The target is a bacterial HigA family addiction module antitoxin: MRISQYQLAKAINVPARRINEIVHGKRAVTPDTGLRLSRYFGLSERFWLNLQMQYDLEVTKDSLQERLDSEVKPLSCHHSKWI

The starting binder is a nanobody (VHH), numbered sequentially along its chain: QVQLVETGGGLVQAGGSLRLSCAASGRTFSKYDMAWFRQAPGTEREFVALILPSGYALYADSVKGRFVISRDNDKNMAYLQMNSLKSEDTAIYYCGAGSGGLRSLIQFFFGGSYWGQGTQVTVSS

The predicted pose of the binder on its target:
């Protein structure tokens, strides 16, 4: 892999700052940018958004996982009448 | 730093299977995203598969359903099980390691990651 962030930005017609911010975690990949990246790299149209969603979920679970049970109860655990 | 060594390449008939292995040295293997790329002569490296520390995997469309990436964090190993091989799968296969998930995935494409020396896979018709 030998393409720079600048060369990628030019190739997919986005501002170079957008690529830099995505790489540094300051900007999410939008559907627009995801489609451009997928077309350029020959990947499926959902590739980048699926990966972003999975990564963000895993990072969030690492920080929240132990507290999730205590902070949020499933609807079935609120001792309400049955649904 | 991490050093990566690919093994398991070889000559196989079309329709056959191979399993590639990637041995990693380093203390933080369990934190790396692991990827396989491949390169045929005269072409750019092509993405094959990626696996996150959690085991979540993504594949190029050309290999989906035929290849399976996996990892063993206890042994510092990543694997690529290649089934139903085709002549167009002939390439040098490279194992890569990166960190930061999606946001660093672009760096797999730009050389901001660690790579092995590669292992040759040749599929005869």
């Amino acid at each position: 892999m030998r393409i720079s962030q600048y060369q990628l930005a030019k190739a997919i017609n986005v501002p170079a700052r957008r690529i830099n911010e995505i790489v540094h975690g300051k900007r999410a990949v939008t559907p627009d940018t995801g489609l451009r990246l997928s077309r350029y790299f020959g990947l499926s149209e959902r590739f980048w958004l699926n990966l972003q969603m999975q990564y963000d979920l895993e990072v969030t679970k690492d920080s929240l996982q132990e507290r999730l049970d205590s902070e949020v109860k499933p609807l079935s655990c609120h001792h309400s009448k049955w649904i | 730093q991490v050093q990566l060594v690919e093994t398991g390449g070889g000559l196989v008939q079309a329709g056959g299977s191979l399993r590639l292995s990637c041995a990693a040295s380093g203390r933080t293997f369990s934190k790396y995203d692991m990827a396989w790329f491949r390169q045929a002569p005269g072409t750019e490296r092509e993405f094959v598969a990626l696996i996150l520390p959690s085991g979540y995997a993504l594949y190029a469309d050309s290999v989906k359903g035929r290849f399976v990436i996996s990892r063993d964090n206890d042994k510092n190993m990543a694997y690529l099980q290649m089934n139903s091989l085709k002549s167009e799968d002939t390439a040098i296969y490279y194992c890569g390691a990166g960190s930061g998930g999606l946001r660093s995935l672009i760096q797999f494409f730009f050389g901001g990651s660690y790579w092995g020396q590669g292992t040759q896979v040749t599929v005869s018709s």

The site is largely helical. It has a hydrophobic core, including target residues V23, F41, L43, F47, W48 and L51, with the N-terminal segment on one side and Q54, Y55 and E58 on the other. The binder's CDR3 covers much of the core and reaches the N-terminus, while CDR2 lies along the helix running from L51 to E58. All structures and effects on binding described here are computational predictions, not measurements.

## Design 1: Y56L

With Y56L installed in CDR2, the binder is predicted to be inferior to the starting design. The tyrosine rests against target Q54, whereas leucine lies against E58. Binder S54 loses its hydrogen bond to E58, and the binder's L52 and R45 lose packing contacts. A new backbone hydrogen bond from binder F110 to target I3 apparently cannot make up for this.

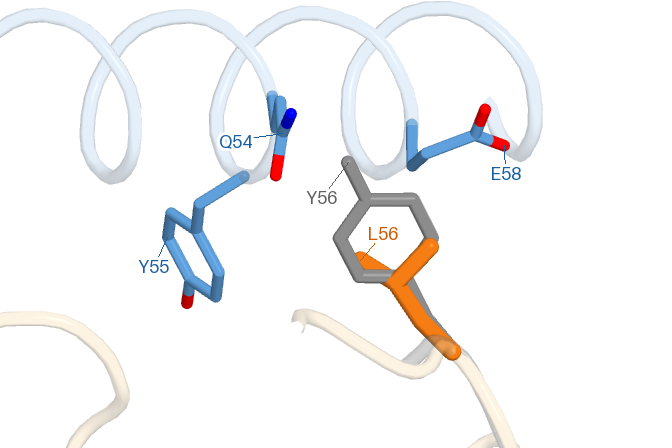
Y56L near target Q54, Y55 and E58, with the old binder laid onto the new pose, the old side chain gray, the new one orange and target residues blue. Throughout, dashed lines are the polar contacts of just the one model drawn; the text goes by what most predictions agree on, which may be fewer bonds.

## Design 2: F110L

The F110L mutant is expected to bind more avidly than the running best. At this CDR3 position, leucine keeps the ring's contacts with target I3 and L8 but leaves S4. Binder G111 gains a backbone hydrogen bond to target R2, while binder R45 and F109 part from M1. The smaller side chain may let the loop settle against the target's N-terminal backbone. The edit is carried forward.

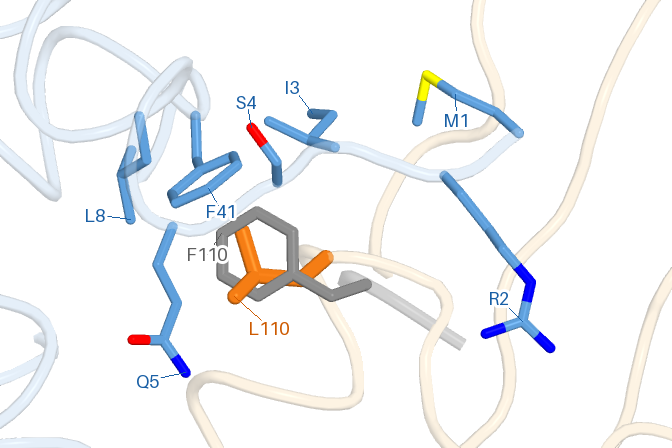
F110L beside target I3, S4 and L8.

## Design 3: R103G

Our model suggests that R103G enhances recognition of the target. The CDR3 arginine packs against target V23, while glycine only grazes I22 and V23. Less contact does not explain a gain, but removing a long, charged side chain from a nonpolar surface, or freeing the backbone, could. The edit joins F110L in the running best.

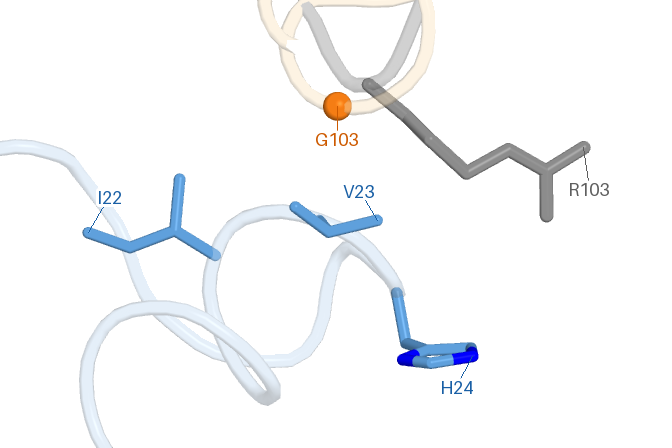
R103G near target I22, V23 and H24.

## Design 4: L58M

With L58M installed, the binder is predicted to be about equivalent. Both side chains reach from CDR2 to target F47 and L51, a patch that seems to accept either branched or flexible hydrophobic bulk. The running best stands.

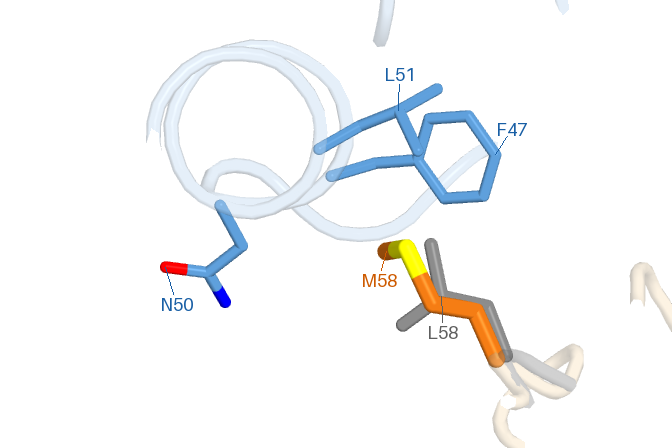
L58M beside target F47, N50 and L51.

## Design 5: L50M

The L50M mutant is expected to bind much as the running best does. Methionine takes over this CDR2 leucine's contact with target L51, a like-for-like exchange, although binder F109 slips off target F47. The edit is not kept.

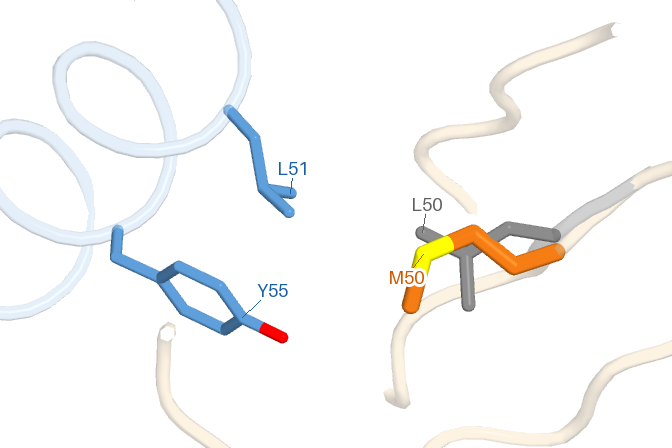
L50M near target L51 and Y55.

## Design 6: S54E, G100A, F109G

Our model suggests that S54E, G100A and F109G together severely hinder recognition. The complex cannot be placed reliably, so only the old contacts offer clues. Binder S54 hydrogen-bonds to target E58, which a glutamate might repel, and G100 skims target Y55. Glycine at 109 removes a ring that covers target F41, L43, F47 and W48. The edits' separate shares are unknown.

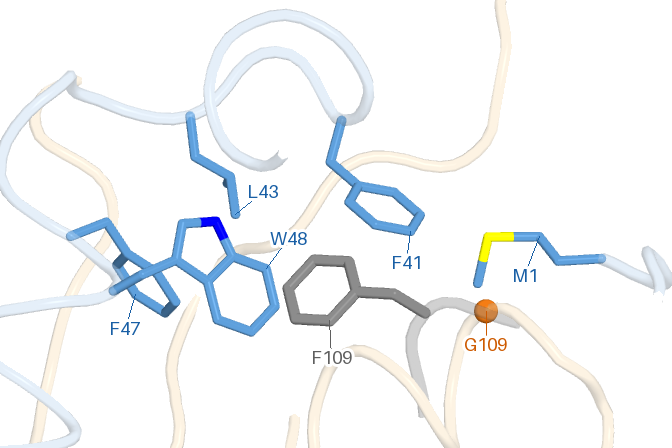
F109G with target M1, F41, L43, F47 and W48.

## Design 7: F109H

With F109H installed, the binder is predicted to be inferior. Histidine still meets target F41 and W48 but no longer reaches L43 or F47. A smaller, more polar ring is probably a poorer match for this hydrophobic hollow.

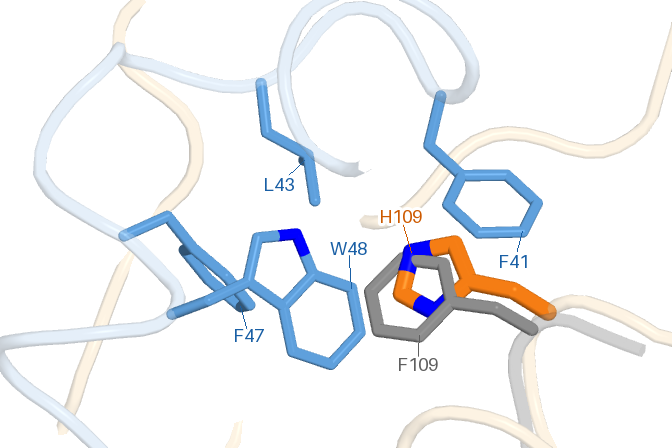
F109H among target F41, L43, F47 and W48.

## Design 8: L102F, F109I, G112I

The mutant bearing L102F, F109I and G112I is expected to bind far less avidly than the running best. F102 keeps target V29, L51 and Q52 but loses W48, I109 gives up target L43 and F47, and position 112 remains only just in reach of target R2. The hydrogen bonds from binder S54 to E58 and binder L110 to I3 also vanish. The core looks less well covered, though no single edit can be blamed.

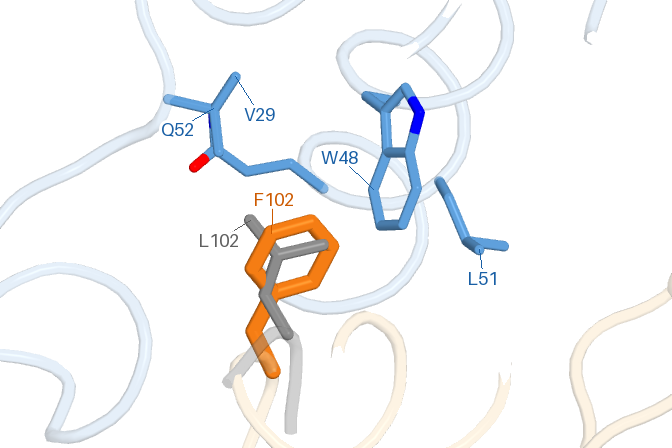
L102F beside target V29, W48, L51 and Q52.

## Design 9: G101P

Our model suggests that G101P has little effect on recognition. The CDR3 glycine only brushes target Y55, while proline sits against H24 and G25. Binder D33 gains a hydrogen bond to Y55, and binder L102 trades W48 for Y55. These shifts seem to balance, and the running best is unchanged.

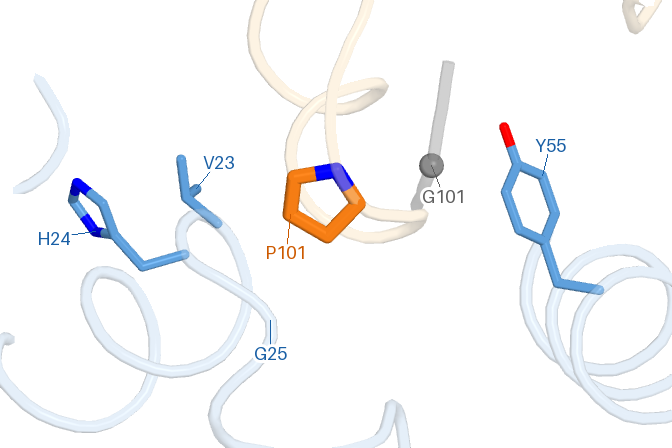
G101P near target V23, H24, G25 and Y55.

## Design 10: L110A

With L110A installed, the binder is predicted to be inferior. Alanine still touches target I3 but loses L8 and the backbone hydrogen bond with I3, though binder D33 gains a bond to target Y55. Since leucine outdoes both alanine and phenylalanine, this spot appears to favor intermediate bulk.

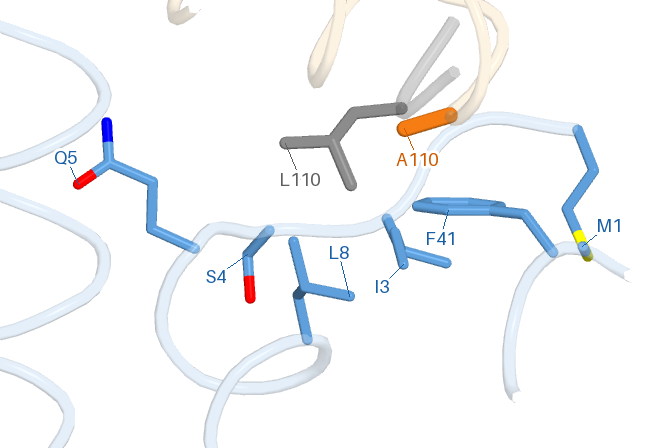
L110A beside target I3, Q5 and L8.

## Design 11: Y56A, G101D, L110F

The mutant combining Y56A, G101D and L110F is expected to bind far less avidly than the running best. A56 retains little contact with target Q54, and D101 brings a charge but hardly meets the target. F110 touches target L8 but loses its packing and backbone bond with I3. Binder L50, L58 and L102 also shed hydrophobic contacts. Undoing F110L probably contributes, but the edits cannot be separated.

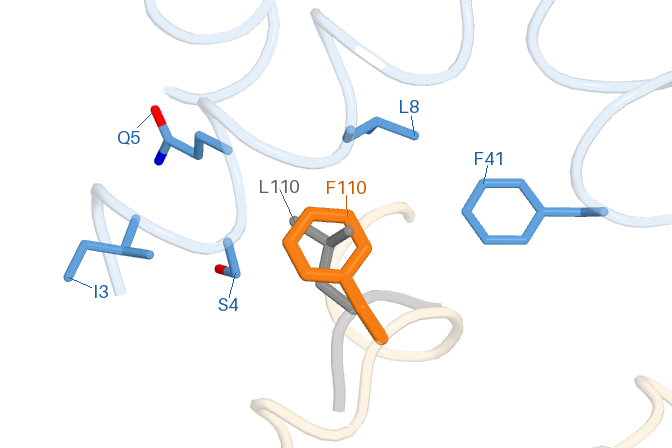
L110F near target I3, Q5 and L8.

## Design 12: L58M, G101P, S104F

Our model suggests that L58M, G101P and S104F together greatly enhance recognition. M58 keeps target F47 and L51, and P101 now packs against target L51 and Y55. Position 104 has no consistent target contact before or after, and binder L102, L105 and F109 lose some packing.

The contacts do not account for so large a gain. L58M and G101P are each neutral alone, and S104F is not tested by itself, so it may matter or the edits may cooperate, perhaps by shaping CDR3. All three are carried forward.

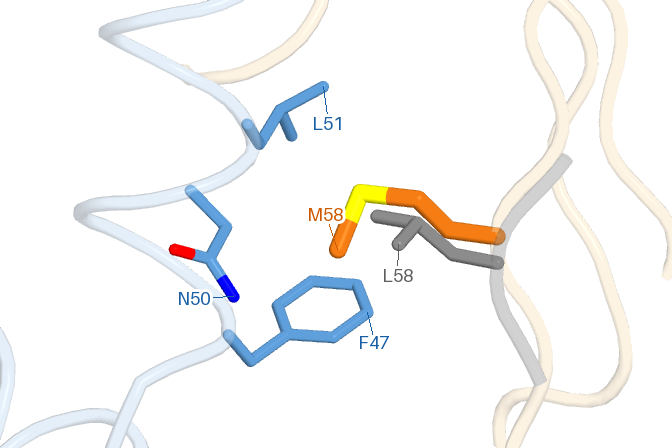
L58M with target F47, N50 and L51.

## Design 13: I106L

With I106L installed, the binder is predicted to be far inferior. The CDR3 isoleucine packs against target V23 and W48, and leucine keeps these while adding I22 and L37. Wider contact is therefore no guide here. Moving the branch point away from the backbone may crowd the pocket or alter the loop's shape.

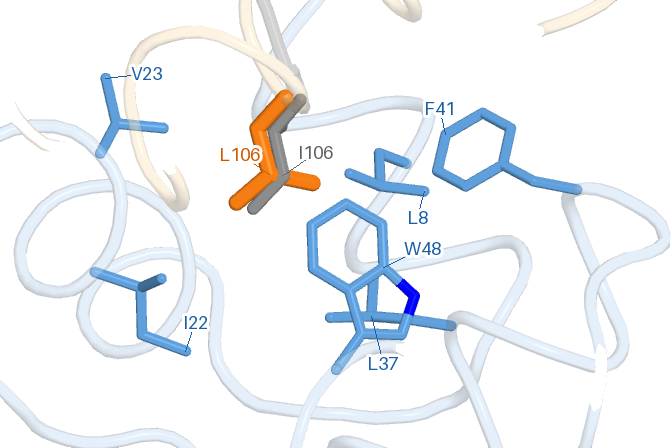
I106L among target I22, V23, L37 and W48.

## Design 14: L102P

The L102P mutant is expected to bind less avidly than the running best. Leucine spans target V29, L51 and Q52, but proline falls short of L51. The shorter side chain and a second consecutive rigid residue in CDR3 are both plausible costs.

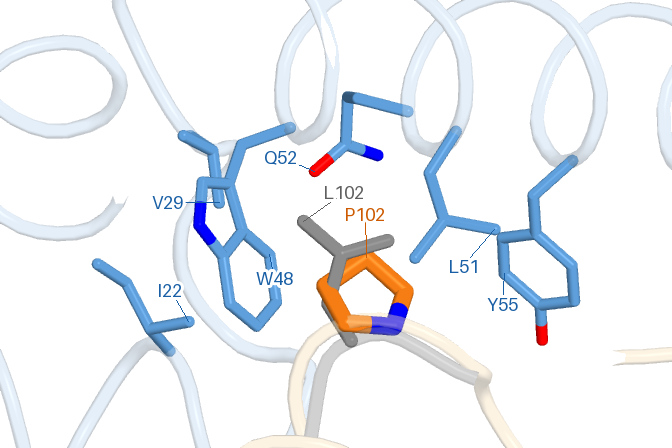
L102P beside target V29, L51 and Q52.

## Design 15: L52I, F109Y, L110M

Our model suggests that L52I, F109Y and L110M together severely hinder recognition. Each extends its contacts: I52 settles on target Y55 and E58, Y109 adds W48, and M110 adds S4 while keeping its backbone bond with I3. Binder Y56 also gains a hydrogen bond to target Q54. However, binder S54 loses its bond to E58, binder F47 leaves L43, and binder L50 leaves L51. A shifted CDR2 or a hydroxyl in the hydrophobic hollow could be responsible.

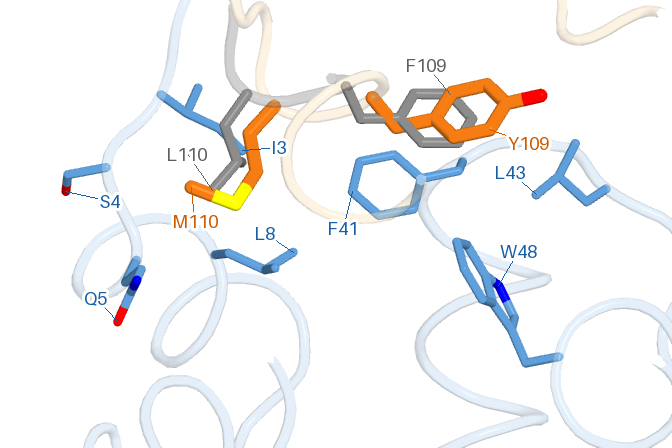
L110M and F109Y with target I3, L8, F41, L43 and W48.

## Design 16: F109K

With F109K installed, the binder is predicted to be far inferior. Phenylalanine packs against target F41 and L43, whereas lysine keeps only F41. Placing a charge among nonpolar side chains is likely costly, in keeping with the result for histidine.

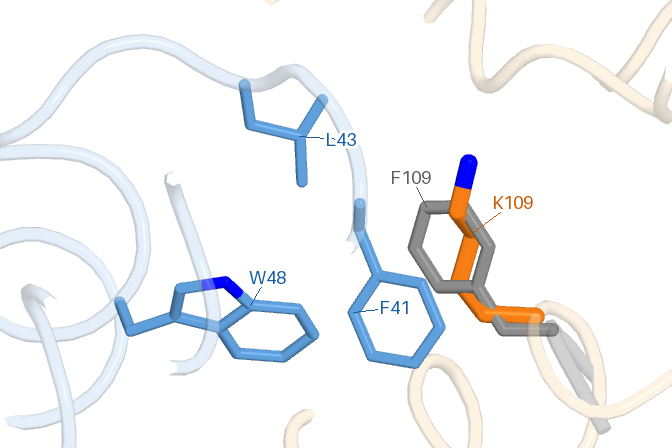
F109K near target F41, L43 and W48.

## Design 17: L52Y, L105V, L110W

The mutant with L52Y, L105V and L110W is expected to bind far less avidly than the running best. Y52 now rests on target Q54 and E58, and V105 adds L51 to its contacts with target F47 and W48. W110 loses target L8 and the backbone bond with I3, while binder F47, P101 and I106 lose hydrophobic contacts. An oversized ring at 110 would fit the earlier results, but it is not isolated here.

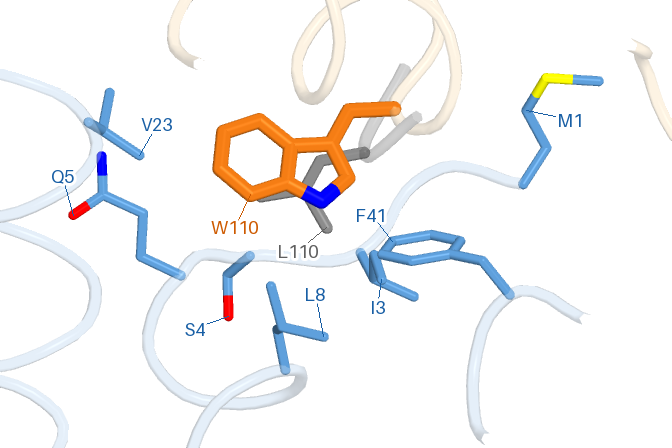
L110W beside target I3, Q5 and L8.

## What the target asks of a binder

The best overall is design 12, which carries L58M, G101P, R103G, S104F and F110L. Its interface is modelled with confidence, and it is predicted to bind far better than the start.

Its sequence is: QVQLVETGGGLVQAGGSLRLSCAASGRTFSKYDMAWFRQAPGTEREFVALILPSGYAMYADSVKGRFVISRDNDKNMAYLQMNSLKSEDTAIYYCGAGSGPLGFLIQFFLGGSYWGQGTQVTVSS

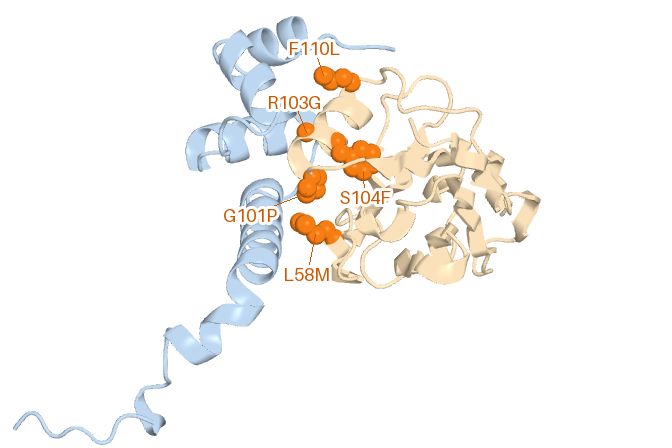
The final complex, with the target pale blue, the binder pale orange and side chains that differ from the start as orange spheres.

The predictions favor a closely fitted hydrophobic CDR3. They prefer phenylalanine at 109 against target F41 and L43, isoleucine at 106 against V23 and W48, and leucine at 102 against V29, L51 and Q52, with binder L105 covering target F47 and W48. At 110 they favor leucine, which packs on target I3 and L8 while its backbone pairs with I3. Glycine is preferred to arginine at 103, and the gain with P101 and F104 is seen only in combination with M58.

In CDR2, positions 50 and 58 accept leucine or methionine against target L51. Tyrosine is favored at 56 beside target Q54, and the best design retains the hydrogen bond from binder S54 to target E58.

The predictions argue against polar or charged residues at 109, alanine or large rings at 110, proline at 102 and leucine at 106. Added contacts alone are a poor reason to keep an edit, since shape appears to matter as much as hydrophobicity on this surface.